The target is thioredoxin from Pandoraea.

Target sequence: MNNVTAIQNHKHFEACLSEFSTLQVAYFYTPWSKSCQLFAQEFVNVTNKFADSVQFLKIDIERCEDTARAHRICCTPTFVFYVQNQKVAEFSEPNGEALTELIELHKSG

Starting antibody Fv (each chain numbered sequentially, with H: for heavy, L: for light and no prefix for the target): VH: QVQLQQWGAGLLKPSETLSLTCGVYGESIKGKLWSWVRQPPGKRLEWIGEIFRAGITNYHPSLKSRVTISLDMSKNQFSLNLTSVTAADTAVYFCARMESGPFRRFAPWGQGTLVTVSS VL: DIQMTQSPSFVSASVGDRVTITCRASQGIGILLAWYQQKPGKAPKLVIYAAKNLQSGVPSRFSGSGSGTEFTLTISSLQPEDFATYYCQHNGLQISFGQGTKLEIK

The predicted pose of the binder on its target:
Amino acid sequence: MNNVTAIQNHKHFEACLSEFSTLQVAYFYTPWSKSCQLFAQEFVNVTNKFADSVQFLKIDIERCEDTARAHRICCTPTFVFYVQNQKVAEFSEPNGEALTELIELHKSG
Amino acid sequence: QVQLQQWGAGLLKPSETLSLTCGVYGESIKGKLWSWVRQPPGKRLEWIGEIFRAGITNYHPSLKSRVTISLDMSKNQFSLNLTSVTAADTAVYFCARMESGPFRRFAPWGQGTLVTVSS
Amino acid sequence: DIQMTQSPSFVSASVGDRVTITCRASQGIGILLAWYQQKPGKAPKLVIYAAKNLQSGVPSRFSGSGSGTEFTLTISSLQPEDFATYYCQHNGLQISFGQGTKLEIK
């Protein structure tokens, strides 16, 4: 489970993005959201599936308001895919199967 | 070998809805990203948007209010609807597949459809 | 918004010449850049992806280089079939293309 980083602030987020050149997945969530609560176990299952290949960044949008604002996050959960510090995909469906399929599509090919 | 073939009406009046369909041959559309790109006469290529599945779409912000991209899994097709067209929407429209991997790029492409909106 | 600017807009060259086309990004994009060739009336054809990788089936006279904000496409010995317009593409979420470089053979 070392592939999930809980983001503390925007500077921490930017530092994490610059450390990795492979696919990173930013998970924007709110702890009180029913969608996010129901999705929590599915998210864990996805992160375990990609433990050796994908870095996940977990962003509580209420703790990290500046990061959420920079991404114009309007709903949770939202997933943003990064490669080389550039956004390459985004979606807001709480669906572990869809998340898994999108990660597979965007991993090294 | 994947091939894309597209069709739809090529002549429209202002305020009508542009509707194009792209058939995918040689692979399932499931689990891939499918895109529409247009090119106004003599101008650069302009990305319109993409679809992964129902509810997972990304559209160019300048077109988002008018664009719908849809999948038809039973026919292995995807489509573009662009509402309230004007002369500014005159372009050659292409469908394309995003290649797998971290580097977003398109291959293959459809043959292109010229859509003309009367002024 | 990342803007892609190509130079030159137009090249006139002879068969056998070495031709270089430049693409500049308005901010750093790493190696997230592709090059396309488009002939009149045809769909674009992918030539280079990830700044430097030659697409399968593309002649080895084509090469790409660069990272960050400045990128080049080079044709080492121009052939008659290379007459086309060339576009760079930023590989971000909201895809953006350069304005194009039209290559004409003298």
């Amino acid at each position: 489970m070392n592939n999930v980083t809980a983001i503390q602030n925007h500077k921490h987020f930017e530092a994490c993005l610059s450390e990795f050149s492979t696919l990173q997945v930013a998970y924007f969530y709110t702890p009180w959201s029913k969608s996010c609560q129901l999705f929590a176990q599915e998210f864990v299952n996805v992160t375990n599936k990609f433990a050796d290949s994908v870095q996940f960044l977990k962003i509580d949008i209420e703790r990290c308001e500046d990061t959420a604002r920079a991404h114009r996050i309007c709903c949770t959960p939202t997933f943003v895919f990064y490669v080389q510090n550039q956004k390459v995909a985004e979606f807001s469906e709480p669906n572990g199967e869809a998340l898994t399929e999108l990660i597979e599509l965007h991993k090294s090919g | 070998q994947v091939q894309l073939q597209q069709w739809g009406a090529g002549l429209l009046k202002p305020s009508e809805t542009l509707s194009l369909t792209c058939g995918v041959y040689g692979e399932s559309i499931k689990g891939k990203l499918w895109s529409w790109v247009r090119q106004p006469p003599g101008k650069r290529l302009e990305w319109i948007g993409e679809i992964f599945r129902a509810g997972i779409t990304n559209y160019h912000p300048s077109l988002k209010s008018r664009v719908t991209i849809s999948l038809d899994m039973s026919k292995n097709q995807f489509s573009l609807n662009l509402t309230s067209v004007t002369a500014a929407d005159t372009a050659v429209y292409f469908c394309a597949r995003m290649e797998s991997g971290p580097f977003r790029r398109f291959a293959p492409w459809g043959q292109g459809t010229l859509v003309t909106v009367s002024s | 918004d990342i803007q892609m600017t190509q130079s030159p807009s137009f090249v006139s060259a002879s068969v056998g010449d070495r031709v270089t086309i430049t693409c500049r990004a308005s901010q750093g994009i790493g190696i997230l850049l592709a090059w396309y060739q488009q002939k009149p009336g045809k769909a674009p054809k992918l030539v280079i992806y990830a700044a430097k990788n030659l697409q399968s089936g593309v002649p080895s006279r084509f090469s790409g280089s660069g990272s960050g904000t400045e990128f080049t496409l080079t044709i080492s010995s121009l052939q008659p079939e290379d007459f086309a317009t060339y576009y760079c593409q930023h590989n971000g979420l909201q895809i953006s293309f350069g304005q194009g470089t039209k290559l004409e053979i003298k």

All structures and binding effects here are computed rather than measured, so they may be mistaken.

Problem: Do H:F52K, H:P102M and L:I31S together improve the starting design's fit to the target?

Solution: No, predicted binding is far worse. Originally, H:F52 rests against E101, L102 and L105 on a target helix, H:P102 against V83, and L:I31 against Q84. The mutant cannot be placed reliably on the target, so its contacts are unknown and no single swap can be blamed. The starting design remains the current lead.

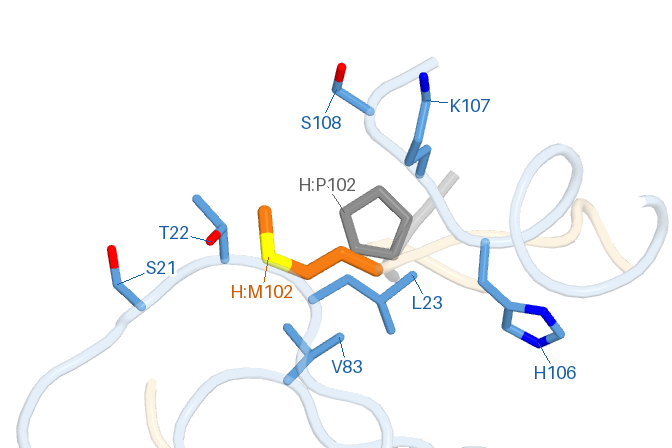
H:P102M near target V83, H106 and S108, with the mutant laid onto the earlier pose; the old side chain is gray, the new one orange and target residues blue. In every panel, a dashed line is a polar contact in that particular model; only those that persist from model to model count as bonds in the text.

Problem: Is H:F52Y a favourable change for binding?

Solution: It is predicted to be neutral. Tyrosine keeps this CDR-H2 ring against L102 and L105, and trades packing on E101 for a hydrogen bond to it. The shared aromatic ring seems to matter more than the added hydroxyl. The current lead stays.

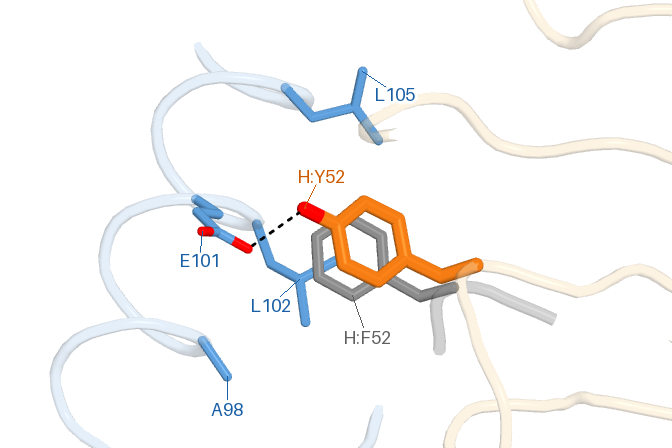
H:F52Y beside target A98, E101, L102 and L105.

Problem: Does the mutant with H:A54F, H:M98Q and H:S100K retain less affinity than the current lead?

Solution: No, it is predicted to hold more. In CDR-H2, H:A54 only grazes E93, whereas phenylalanine lies against E97, A98 and E101. In CDR-H3, H:Q98 brushes L105 and H106 where methionine makes no lasting contact, and H:K100 turns serine's faint touch on L105 into packing. Meanwhile, H:R53 moves its salt bridge from E93 to E97, and L:L93 picks up E90.

Broader coverage of the helix plausibly explains the gain, though the swaps share the credit. All three go into the current lead.

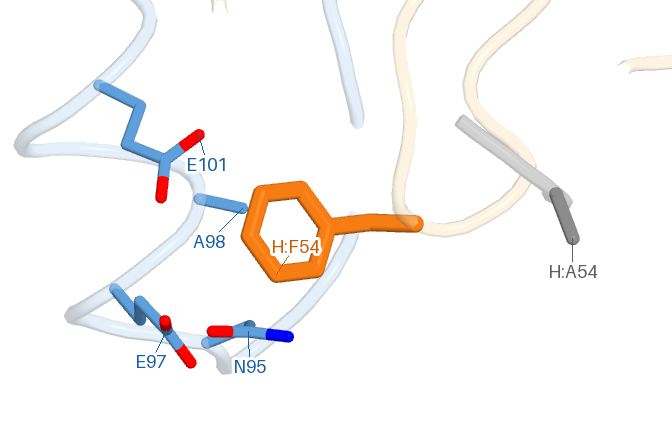
H:A54F with target E97, A98 and E101, the old binder laid onto the new pose.

Problem: Are H:L33Y and H:G101N expected to increase affinity?

Solution: No, a large decrease is expected, and both are dropped. In CDR-H1, tyrosine keeps leucine's contact with L105, reaches L102 and H106, and hydrogen bonds to H106. But H:G101 has a backbone-to-backbone hydrogen bond with L105, and asparagine gives this up to skim L105, H106 and S108. H:R104 also loses its packing against V88. Glycine may permit a close approach that a side chain obstructs, although the tyrosine could contribute to the loss.

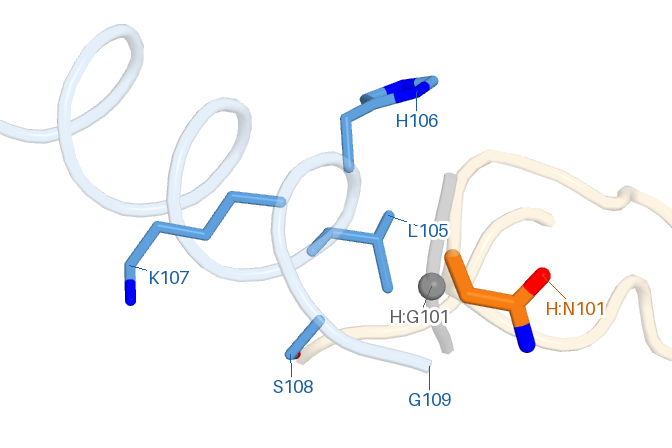
H:G101N beside target L105, H106 and S108.

Problem: Does H:F52K alone improve complementarity at the interface?

Solution: No, modelled binding worsens sharply, and phenylalanine stays. With the ring against E101, L102 and L105 gone, no dependable binding arrangement emerges. Lysine might look like a partner for E101, but a charged, flexible chain is probably a poor cover for two leucines.

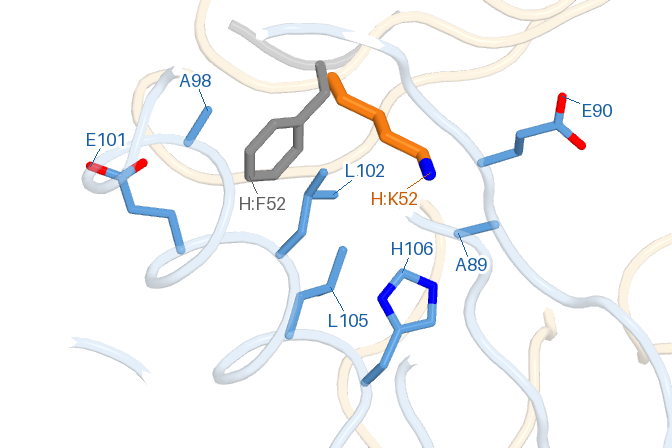
H:F52K near target E101, L102 and L105, with the mutant laid onto the earlier pose.

Problem: Would you call L:I31L a favourable swap?

Solution: Yes, it is predicted to be favourable, and it joins the current lead. Both isomers sit against Q84 from CDR-L1. The new contacts appear elsewhere: H:F103 settles against V83 and Q84, and H:R53 against E101. Different branching may let the antibody seat itself differently, but the local contact does not explain the gain.

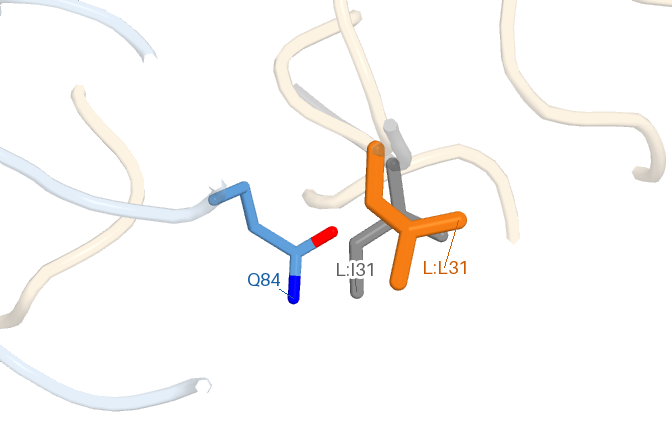
L:I31L next to target Q84.

Problem: Does the mutant carrying H:G101K and L:G28D hold less affinity than the current lead?

Solution: Yes, far less is predicted, so neither swap is kept. L:D28 preserves glycine's backbone hydrogen bond to Q86. H:K101 loses the backbone bond to L105 and merely brushes L105, H106 and G109. Although H:P102 gains S108, packing disappears between H:R53 and E101, H:R104 and V88, and L:L32 and V83. As with asparagine, suspicion falls on replacing H:G101, though neither mutant isolates it.

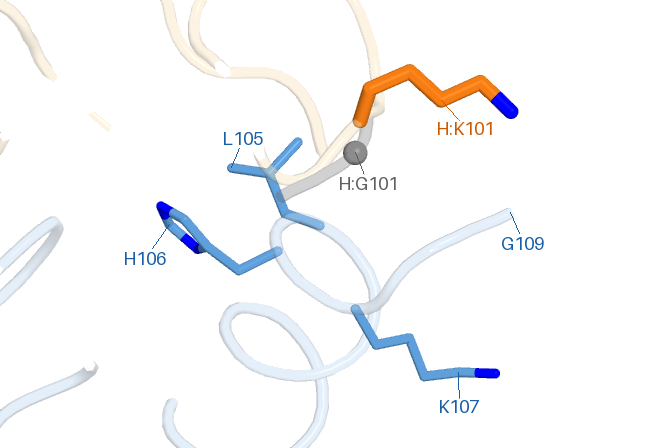
H:G101K near target L105, H106 and G109.

Problem: Should H:I56L with H:P102R raise affinity?

Solution: No, a decrease is expected, and the current lead stands. H:L56 meets F91 just as isoleucine does. H:R102 keeps proline's contact with V83, adds S108, and hydrogen bonds to the backbones of S21 and H106, while H:R104 gains H106. These additions do not explain a loss. Partly burying arginine's charge may cost more than they repay, or leucine may suit F91 less well.

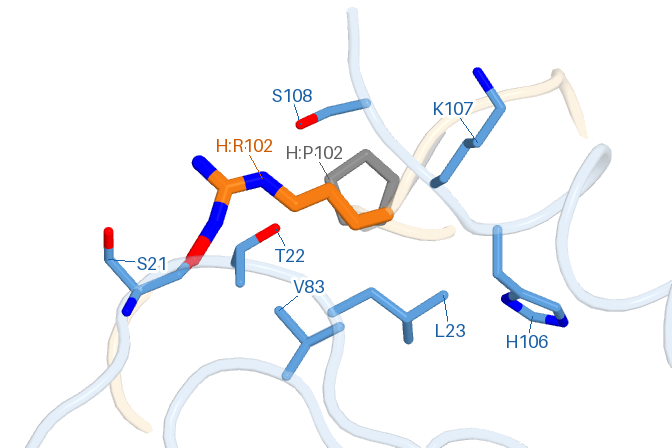
H:P102R among target S21, V83, H106 and S108.

Problem: Do H:P102L and L:N91G make the interface more complementary?

Solution: Yes, predicted binding improves, and both enter the current lead. Where proline meets only V83, H:L102 nestles among T22, L23, V83, K107 and S108. It also forms a backbone hydrogen bond with H106; unlike proline, leucine has an amide hydrogen to offer. In CDR-L3, L:N91 and L:G91 both scarcely reach V88. L:H90 regains a hydrogen bond to Q86, while H:F103 leaves V83 and Q84.

Filling this site with an uncharged side chain is a likely benefit, but the pairing leaves the credit uncertain.

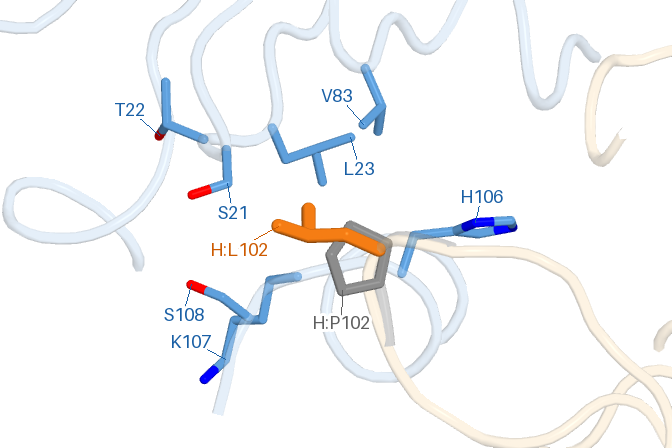
H:P102L among target T22, L23, V83, H106, K107 and S108.

Problem: Is the combination of H:L33A, H:R53S and L:K52S good for binding?

Solution: No, the prediction is unfavourable, and the mutant is set aside. Alanine hardly reaches L105, which H:L33 presses against. H:S53 offers a hydrogen bond to E101 in place of arginine's salt bridges to E97 and E101. In CDR-L2, neither L:K52 nor L:S52 engages the target steadily, and elsewhere H:F103 recovers Q84. Lost charge pairing is one plausible cost.

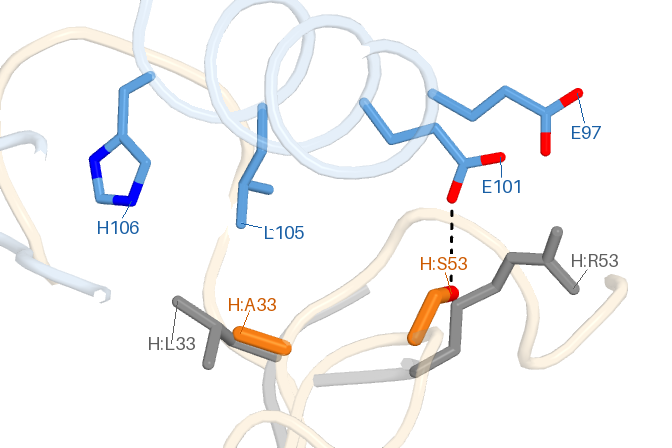
H:R53S and H:L33A with target E97, E101 and L105.

Problem: Does H:L33A by itself leave less affinity than the current lead has?

Solution: Yes, computed affinity is much lower, so leucine stays. Shortening the side chain reduces its packing against L105 to a glancing touch. That could leave hydrophobic surface uncovered, but it does not explain why this swap fares worse alone than in the preceding trio.

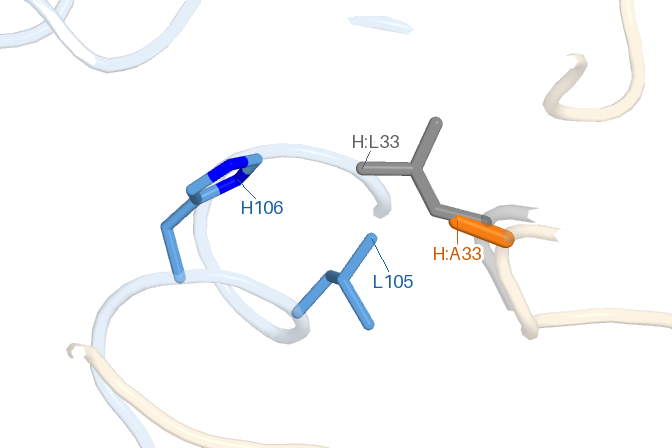
H:L33A beside target L105 and H106.

Problem: Is H:L33A paired with L:K52S expected to increase affinity?

Solution: No, essentially no change is expected, and the current lead is retained. Alanine again falls nearly out of reach of L105, and the light-chain position has no stable contact before or after. The contacts do not show why the penalty vanishes, which casts doubt on how essential H:L33 is.

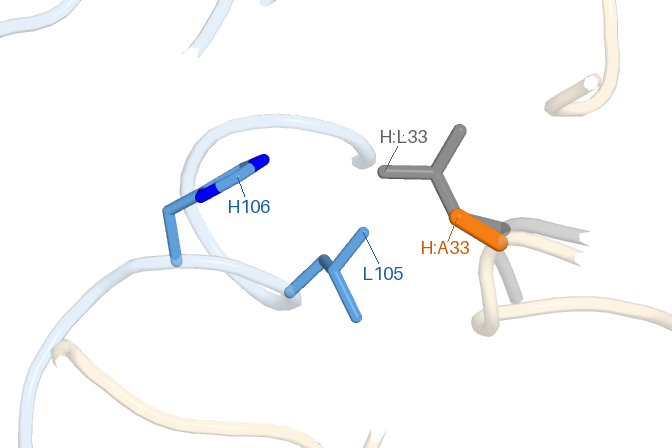
H:L33A facing target L105 and H106.

Problem: Do H:K30R, H:L33A and H:G55D improve the fit?

Solution: No, predicted binding is about unchanged, and none is carried forward. In CDR-H1, H:R30 forms salt bridges with E97 and E101, where lysine has no consistent contact. H:A33 loses most of leucine's hold on L105, and H:D55, like glycine, stays clear of the target. Gains and losses might cancel, but this mutant cannot establish that.

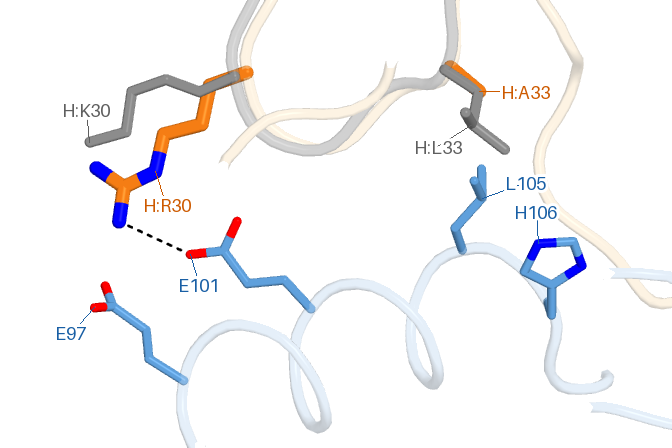
H:L33A and H:K30R with target E97, E101 and L105.

Problem: Are H:K32R, H:F52I and H:R53H favourable together?

Solution: No, they are modelled as unfavourable and are discarded. H:R32 grazes L105 much as lysine does. H:I52 keeps L102 but loses the ring's contacts with E101 and L105. H:H53, shorter than arginine and usually uncharged, gives up the salt bridges to E97 and E101 and only brushes E101. Together, these changes probably loosen CDR-H2's grip on the helix.

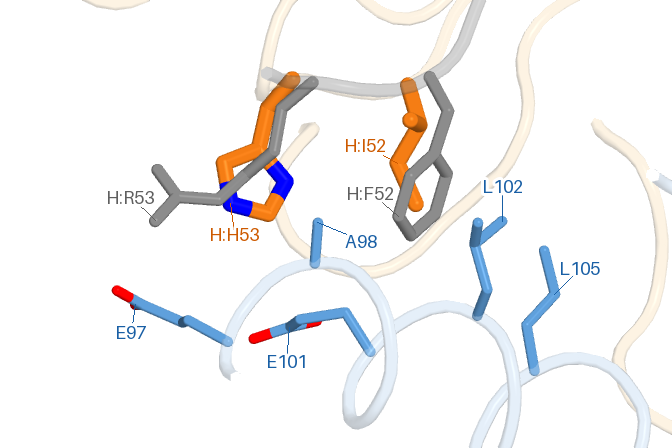
H:F52I and H:R53H beside target E97, E101, L102 and L105.

Problem: Does the mutant with just H:K30R and H:G55D retain less affinity than the current lead?

Solution: Yes, it is predicted to retain less, so the current lead holds. H:R30 again reaches E97 and E101, but H:D55 now puts a negative charge near E93, where glycine has no steady contact. H:R53 gains A98 while losing its bridge to E97, and H:F54 slips off E97 and A98. Repulsion and a disturbed CDR-H2 may outweigh the new bridges. Curiously, this pair fares better with H:L33A than without it.

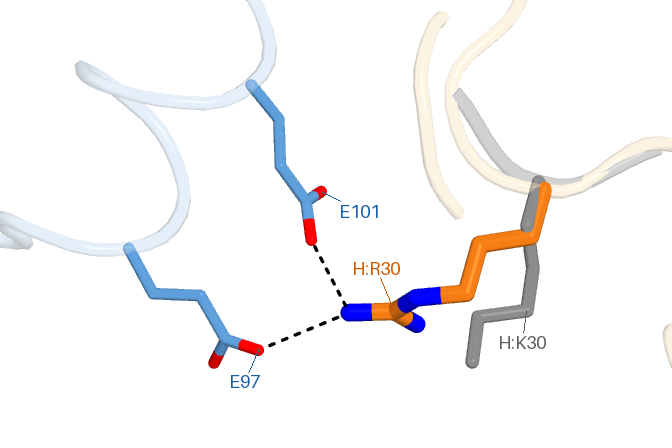
H:K30R with target E97 and E101.

Problem: Can H:K30R alone be expected to increase affinity?

Solution: No, no real change is expected, and lysine stays. Here neither residue makes a lasting target contact. Arginine's salt bridges appear only in mutants that also carry H:G55D, so they seem to depend on the surrounding loops.

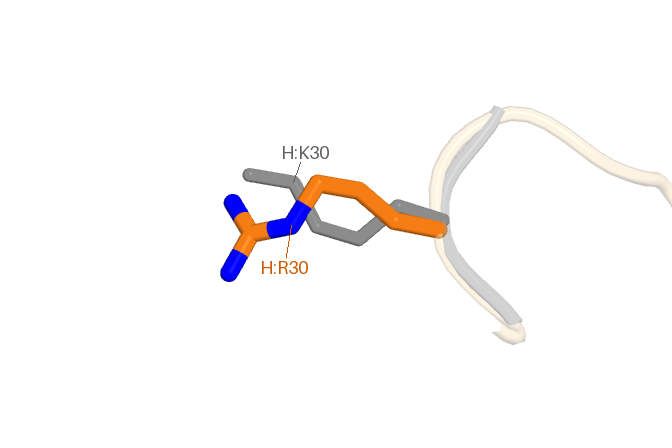
H:K30R, with no target residue close enough to be drawn.

The best design overall carries H:A54F, H:M98Q, H:S100K, H:P102L, L:I31L and L:N91G. It is predicted to bind far better than the starting antibody, and its interface is modelled with confidence.

Final sequence: VH: QVQLQQWGAGLLKPSETLSLTCGVYGESIKGKLWSWVRQPPGKRLEWIGEIFRFGITNYHPSLKSRVTISLDMSKNQFSLNLTSVTAADTAVYFCARQEKGLFRRFAPWGQGTLVTVSS VL: DIQMTQSPSFVSASVGDRVTITCRASQGIGLLLAWYQQKPGKAPKLVIYAAKNLQSGVPSRFSGSGSGTEFTLTISSLQPEDFATYYCQHGGLQISFGQGTKLEIK

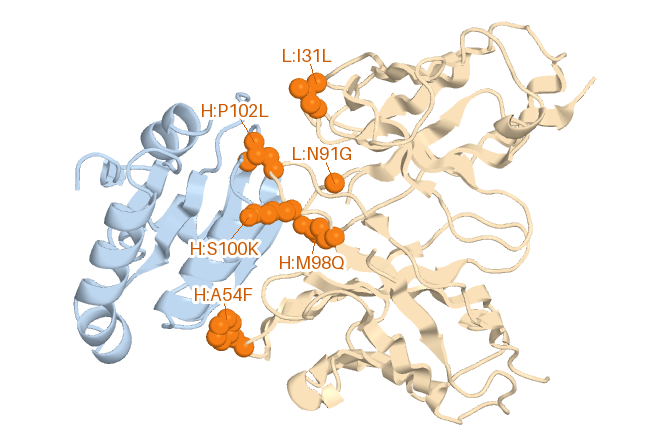
The whole final complex, with the target pale blue, the binder pale orange and side chains that differ from the start as orange spheres.

Along the target helix from E97 to H106, the predictions favour hydrophobic cover alongside a well-placed positive charge. That means aromatic rings at H:52 and H:54, arginine at H:53 to pair with E97 and E101, and a side chain long enough to reach L105 at H:100. Leucine is the safer choice at H:33, though the evidence is mixed. At the helix's end, they favour glycine at H:101 and leucine at H:102, both bonded backbone to backbone with the target, with the leucine tucked beside L23 and V83.

The light chain covers the stretch from V83 to E90 with aliphatic side chains: L:I29, L:L31, L:L32 and L:L93. Hydrogen bonds link L:G28 and L:H90 to Q86, the backbone of L:L31 to Q84, and that of L:L93 to K87.

The predictions argue most directly against lysine at H:52. Mutants with several swaps also warn against adding a side chain at H:101, losing arginine at H:53, introducing it at H:102, or bringing an acidic residue close to E93. Extra hydrogen bonds and salt bridges do not in themselves improve predicted binding; the favoured designs extend packing while preserving the backbone bond to L105.